Scientist: How does a small helical binder grip a surface made largely of loops, where exposed leucines sit among backbone groups and acidic side chains? That is the problem at this site on 7,8-dihydroneopterin aldolase from Balneolaceae.

The target is: METLNIKGMKFRGFHGVHAHEKKEGNDFEVDVIIDCNLSEAAKKDDLSATIDYVQIEAIAKQVMEGPSVNLIEHLALQLGSKMKEMFALLNEFEVRIRKLNPPIGTETDYTEVRMRWPR

The starting minibinder is: GELSEEEALEIVRELLNRYPPDIIREIGLILYRRYKDSEVAKYFHSLAIMSDEQLEELKKEFQ

In silico complex, binder last:
Amino acid sequence: METLNIKGMKFRGFHGVHAHEKKEGNDFEVDVIIDCNLSEAAKKDDLSATIDYVQIEAIAKQVMEGPSVNLIEHLALQLGSKMKEMFALLNEFEVRIRKLNPPIGTETDYTEVRMRWPR
Amino acid sequence: GELSEEEALEIVRELLNRYPPDIIREIGLILYRRYKDSEVAKYFHSLAIMSDEQLEELKKEFQ
Repeated sequence: METLNIKGMKFRGFHGVHAHEKKEGNDFEVDVIIDCNLSEAAKKDDLSATIDYVQIEAIAKQVMEGPSVNLIEHLALQLGSKMKEMFALLNEFEVRIRKLNPPIGTETDYTEVRMRWPR
Repeated sequence: GELSEEEALEIVRELLNRYPPDIIREIGLILYRRYKDSEVAKYFHSLAIMSDEQLEELKKEFQ
């Protein structure tokens, strides 16, 4: 089974539990990994026969630049729910969200959640 | 013509029951292009990009 991967989409958002996060924001990265069949797109060089990356980016942007939430787990659930609606009958995919340079004390590159569908 | 969601899903069921995976994907793509401005286009596009295994699981759900 082949995968289509959109990795490292970068966003600025105001998500987090701390007041300074809600005021100044954090940097985030998003990955979407989709289990699908790419044979028709590969064989025919046809955009109609693959997944539209622009639509995936638009949904990710809507969620990540939308209203502030506390947890990246909540963002991942919101993103995956919208992706499931867009994909309609295709339902096997994974969403990953990284909060970069999280304010947890020790210098840390990121915290990351990975959520997989179906759930 | 225009398709309702119910009509589109009935077409999906018929395709799943009638054809092998390669043909389902090909027909799905044809229908996607025909109805691409409609809310039901997503159902046909899904068929066009599903693996054999994904189509078999979907068929069980439609039974």

Colleague: It has to cover the nonpolar patches while giving the polar groups partners. Every structure here, and every gain, loss or tie, is a computational estimate rather than a measurement.

Scientist: The binder's Tyr43, in helix 3, rests against target Ala88 and Leu89. How would you describe the impact of Tyr43Phe on binding?

Colleague: Strongly negative, most likely. No reliable complex emerges, so Tyr43 stays. The hydroxyl seems to matter, though the contacts don't show why.

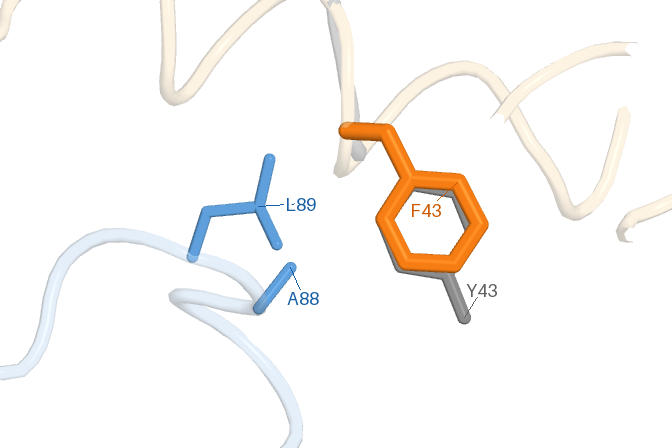
Tyr43Phe overlaid on the earlier pose, with the old side chain gray, the new one orange, and target Ala88 and Leu89 blue. Only one of the repeated predictions is pictured each time, with dashes for its possible hydrogen bonds; some don't hold up in repeat predictions, and the text doesn't count them.

Scientist: Ala48, in the same helix, has no steady contact. What do you predict for complex formation with Ala48Val?

Colleague: It is predicted to be favoured. Valine meets target Ala49, which binder Leu29 stops touching, and probably fills a small gap. Val48 joins the working design, on which each trial builds.

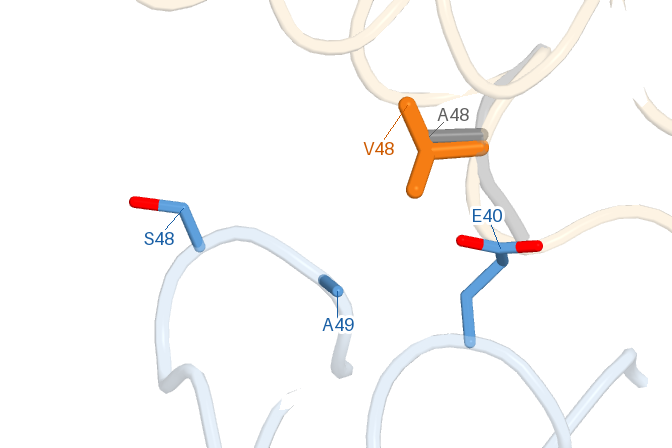
Ala48Val near target Glu40, Ser48 and Ala49.

Scientist: Binder His45 hydrogen-bonds to the backbone of target Ser48 and Thr50. Binder Ile49 pairs backbones with target Asn37 and touches Thr50, Ile51 and Leu90. Would His45Lys with Ile49Ser make a stronger or weaker binder?

Colleague: Much weaker, by prediction, with no dependable pose, so both are dropped. Lost hydrogen bonds or lost nonpolar bulk could each be responsible.

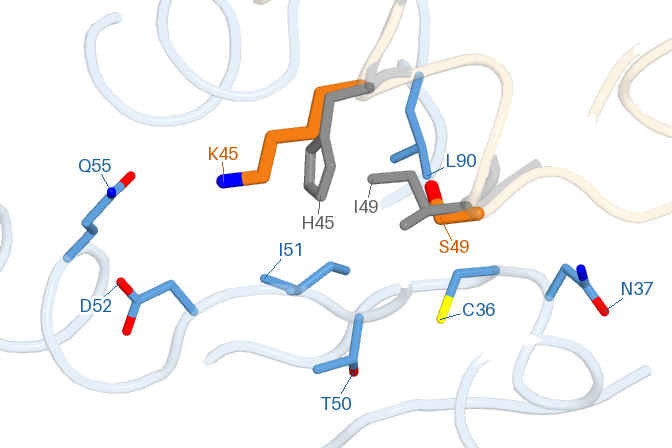
His45Lys and Ile49Ser overlaid on the earlier pose, near target Asn37, Thr50, Ile51 and Leu90.

Scientist: Binder Lys42 lies against target Ala88, and the binder's loop residue Met50 covers target Leu89 and Leu90. Weaker or stronger with Lys42Arg and Met50Glu?

Colleague: Far weaker, as modelled, and no convincing complex forms. A carboxylate against two leucines is plausibly costly, but neither replacement is isolated. Neither is kept.

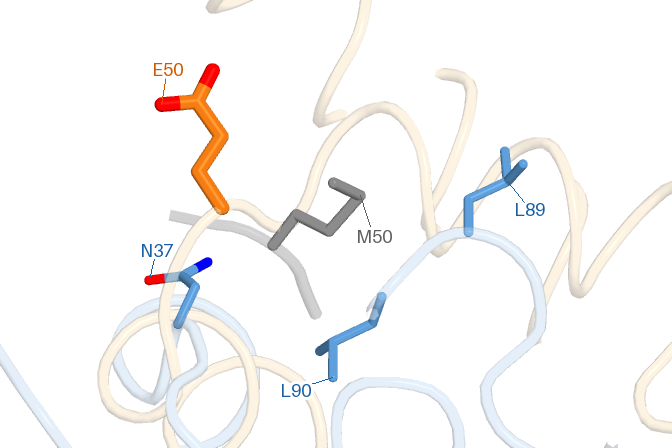
Met50Glu overlaid on the earlier pose, beside target Asn37, Leu89 and Leu90.

Scientist: Arg33, in binder helix 2, forms a salt bridge with target Asp46. What is the impact of Arg33Thr?

Colleague: Negative, most likely. Threonine makes no steady contact, presumably being too short, and has no charge to offer the aspartate. Arg33 remains.

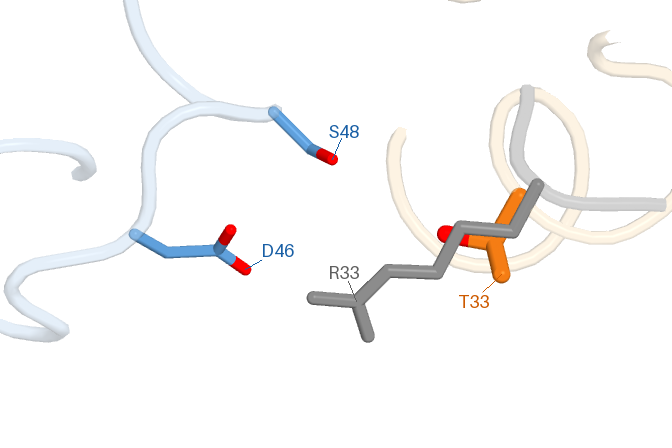
Arg33Thr near target Asp46 and Ser48.

Scientist: Binder Arg25, also in helix 2, touches target Asn37 and Glu40. How does complex formation fare with Arg25Asp plus Lys42Val, at the contact with target Ala88?

Colleague: It is predicted to be heavily disfavoured, with no trustworthy pose, and the pair is discarded. Aspartate might repel target Glu40, though the valine could also contribute.

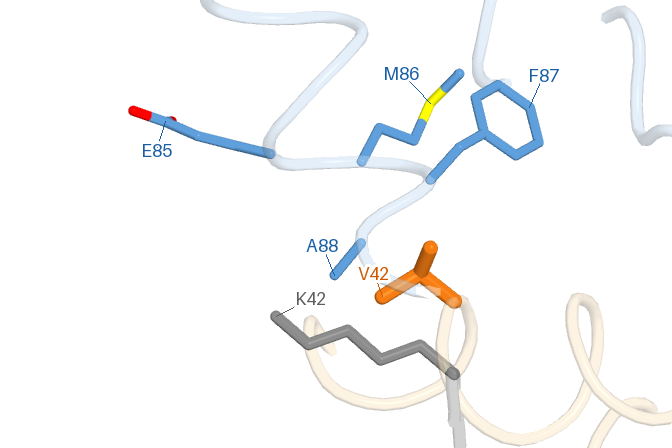
Lys42Val near target Glu85, Met86, Phe87 and Ala88.

Scientist: Ser51, in the binder's loop, only grazes target Cys36 and Asn37. Would you call the result of Ser51Thr stronger or weaker?

Colleague: Much weaker in the prediction, which cannot place the binder reliably. Such light contacts don't explain so large an effect from one methyl group. The working design is unchanged.

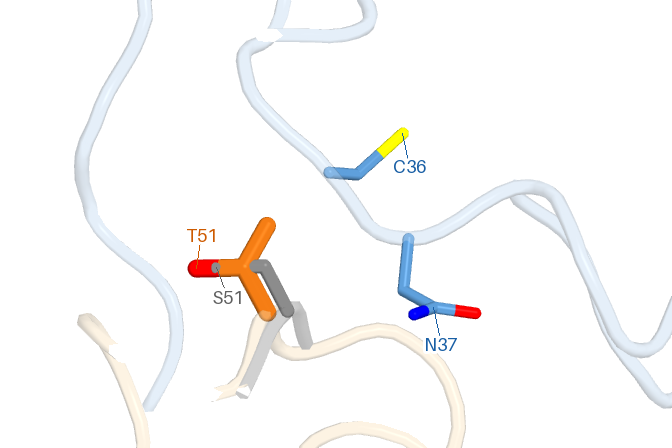
Ser51Thr beside target Cys36 and Asn37.

Scientist: Back to binder Lys42, in helix 3 against target Ala88. Weaker or stronger with Lys42Ile?

Colleague: Weaker, as computed. Isoleucine still touches Ala88, and binder Val48 gains target Glu40, so the contacts give no clear cause. Lysine's charge or flexibility may suit this spot, and it stays.

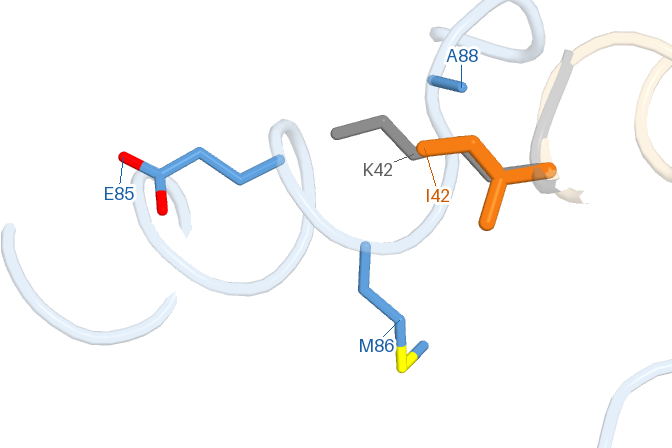
Lys42Ile near target Glu85, Met86 and Ala88.

Scientist: Glu57, in binder helix 4, has no steady partner. How would you describe the impact of Glu57Arg?

Colleague: Positive, most likely. Arginine forms a salt bridge with target Glu92, so reversing the charge appears to recruit an unused acid. Arg57 is carried forward.

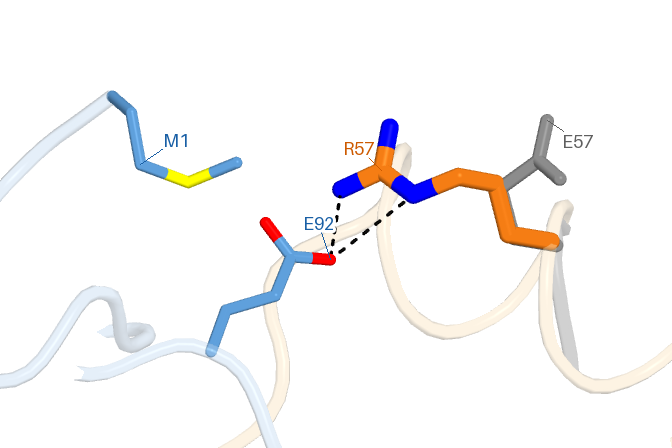
Glu57Arg near target Met1 and Glu92.

Scientist: Val12, in binder helix 1, touches target Leu89, while Leu29, in binder helix 2, leans on target Lys44 and Ser48. What happens to complex formation with Val12Ile and Leu29Ala?

Colleague: It is predicted to be disfavoured. Ile12 keeps its contact, but Ala29 holds none. Binder Arg33 loses its salt bridge, and binder Arg25 and Asp22 part from target Glu40. Helix 2 may sit more loosely, though the blame can't be divided. Both are dropped.

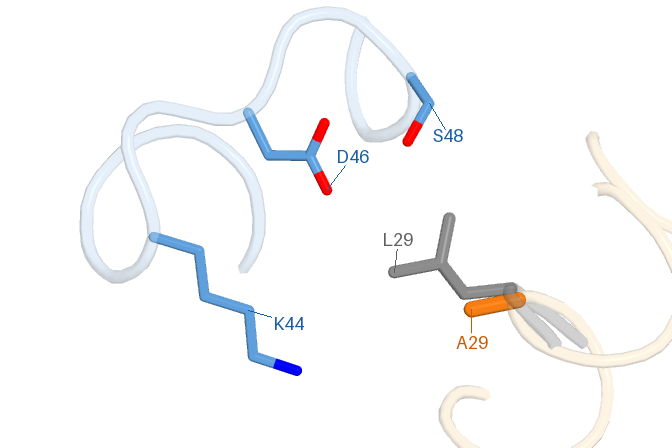
Leu29Ala near target Lys44, Asp46 and Ser48.

Scientist: Binder Arg25 contacts target Asn37 and Glu40, and binder Val48 contacts target Ala49. Would Arg25Ala with Val48Leu give a stronger or weaker binder?

Colleague: Weaker, by prediction. Leu48 reaches target Glu40 as well as Ala49, and binder Gln54 gains target Glu92. However, Ala25 has no steady partner, binder Leu29 loses its contacts, and binder Asp22 leaves Glu40. The lost helix 2 packing may outweigh the gains, and neither replacement is kept.

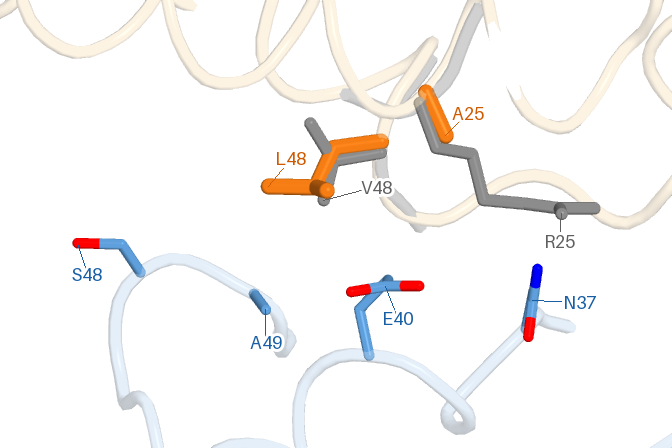
Arg25Ala and Val48Leu near target Asn37, Glu40, Ser48 and Ala49.

Scientist: Gln54, in binder helix 4, touches target Met1 and hydrogen-bonds to the backbone of target Asp35. Weaker or stronger with Gln54Tyr?

Colleague: Far weaker, as modelled. Tyrosine gives up both contacts and lies against target Glu92. Packing shifts elsewhere, with binder Ile49 gaining target Phe87, for example, but that apparently cannot replace the hydrogen bond. Gln54 stays.

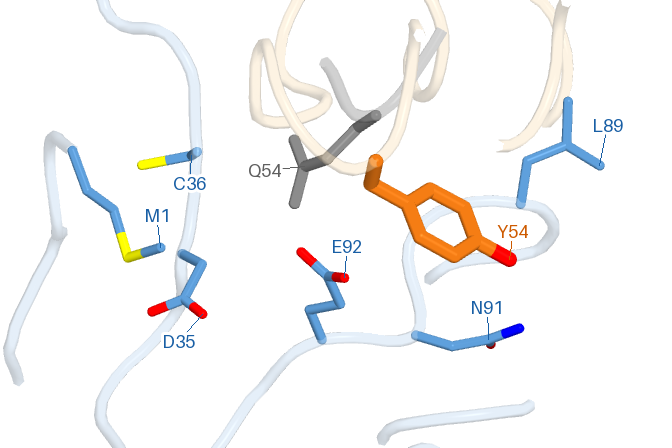
Gln54Tyr near target Met1, Asp35 and Glu92.

Scientist: Binder Arg57 pairs with target Glu92. What impact does Arg57Tyr have?

Colleague: Strongly negative, most likely, leaving no credible pose. A neutral ring cannot form that salt bridge, and its bulk may fit poorly too. Arg57 is retained.

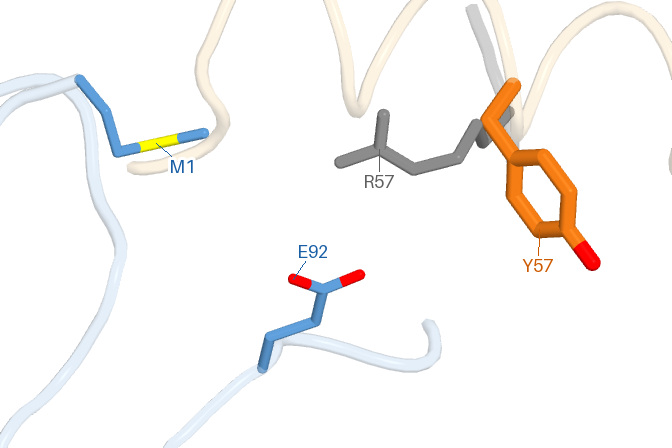
Arg57Tyr near target Met1 and Glu92.

Scientist: With binder Val48 resting on target Ala49, what do you predict for Val48Leu alone?

Colleague: Complex formation is predicted to be disfavoured. Leucine still touches Ala49, and binder Asp22 moves away from the like-charged target Glu40, neither of which explains the loss. The more compact valine may simply fit better, and it remains.

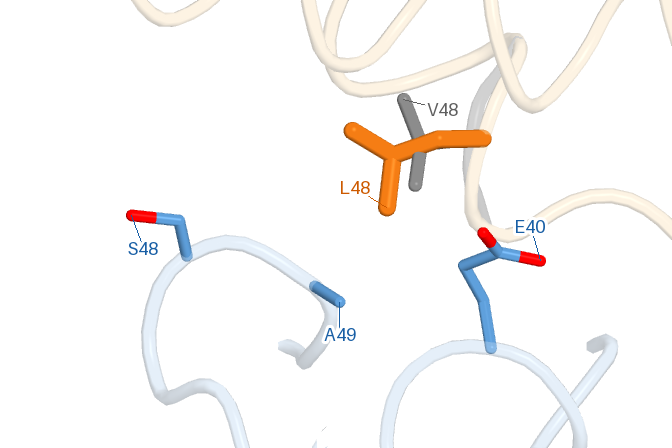
Val48Leu near target Glu40, Ser48 and Ala49.

Scientist: Glu53, in binder helix 4, just brushes target Met1. Would Glu53Met make a stronger or weaker binder?

Colleague: Neither; predicted binding is comparable to before. Methionine finds no lasting contact, suggesting a peripheral position. The working design keeps Glu53.

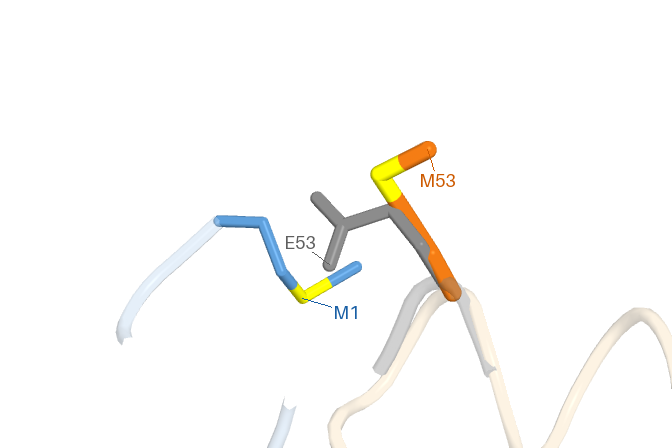
Glu53Met near target Met1.

Scientist: Binder Ile49 sits against target Thr50, Ile51 and Leu90, with its backbone bonded to Asn37, while binder Ser51 skims target Met1, Cys36 and Asn37. Weaker or stronger with Ile49Tyr and Ser51Thr?

Colleague: Stronger, as computed, and both are kept. Tyr49 trades target Thr50 for Cys36 and retains the rest, while Thr51 settles against Cys36 and Asn37. Binder Arg33 gains a hydrogen bond to target Ser48 and binder Leu47 reaches target Leu89, though binder Ser46 loses its bond to target Phe87. Since Ser51Thr alone fares badly in an earlier design, the ring may help seat the threonine, but no trial isolates the tyrosine.

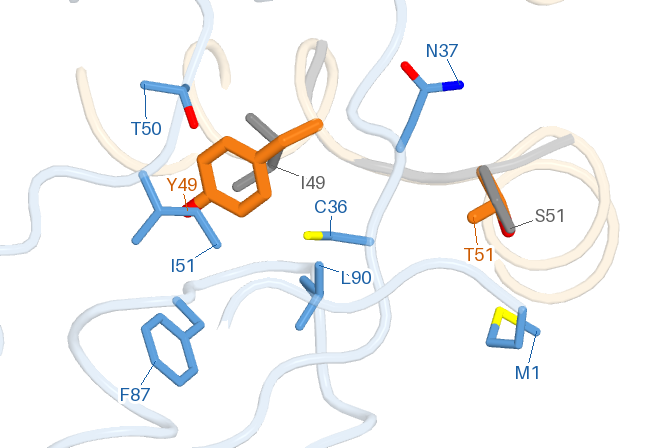
Ile49Tyr and Ser51Thr near target Cys36, Asn37, Ile51 and Leu90.

Scientist: Which design comes out best overall?

Colleague: The one carrying Ala48Val, Ile49Tyr, Ser51Thr and Glu57Arg. It ranks far above the start in the predictions, with a confidently modelled interface.

Its sequence is: GELSEEEALEIVRELLNRYPPDIIREIGLILYRRYKDSEVAKYFHSLVYMTDEQLERLKKEFQ

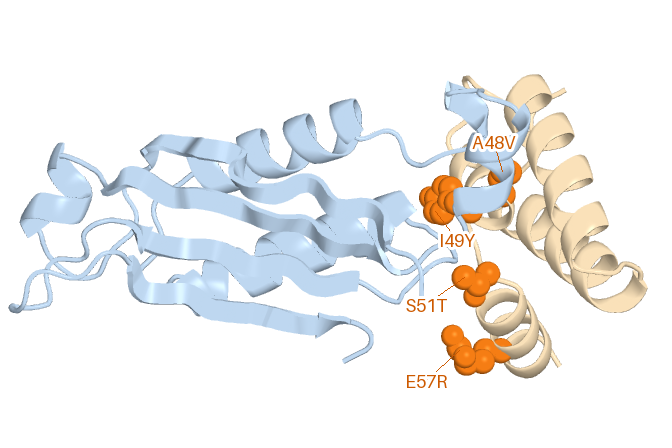
The whole final complex, with the target pale blue, the binder pale orange and side chains that differ from the start as orange spheres.

Scientist: So what does this target want from a binder?

Colleague: The predictions favour nonpolar cover over target Ala88, Leu89 and Leu90, supplied by binder Val12, Tyr43, Leu47, Met50 and Leu58. They favour a compact valine at binder position 48, and Tyr49 together with Thr51 against target Cys36. Binder His45, Ser46 and Gln54 hydrogen-bond to the target's backbone, as does Lys42 in the final model. At the flanks, binder Arg33 and Arg57 pair with target Asp46 and Glu92, while binder Arg25 and Leu29 provide helix 2 packing.

In the binder, the predictions disfavour losing either salt bridge, phenylalanine at 43, isoleucine at 42, leucine at 48, tyrosine at 54, and threonine at 51 on its own. Acids at 25 or 50, lysine at 45 and small residues at 29 or 49 also look risky, though that evidence comes only from paired replacements.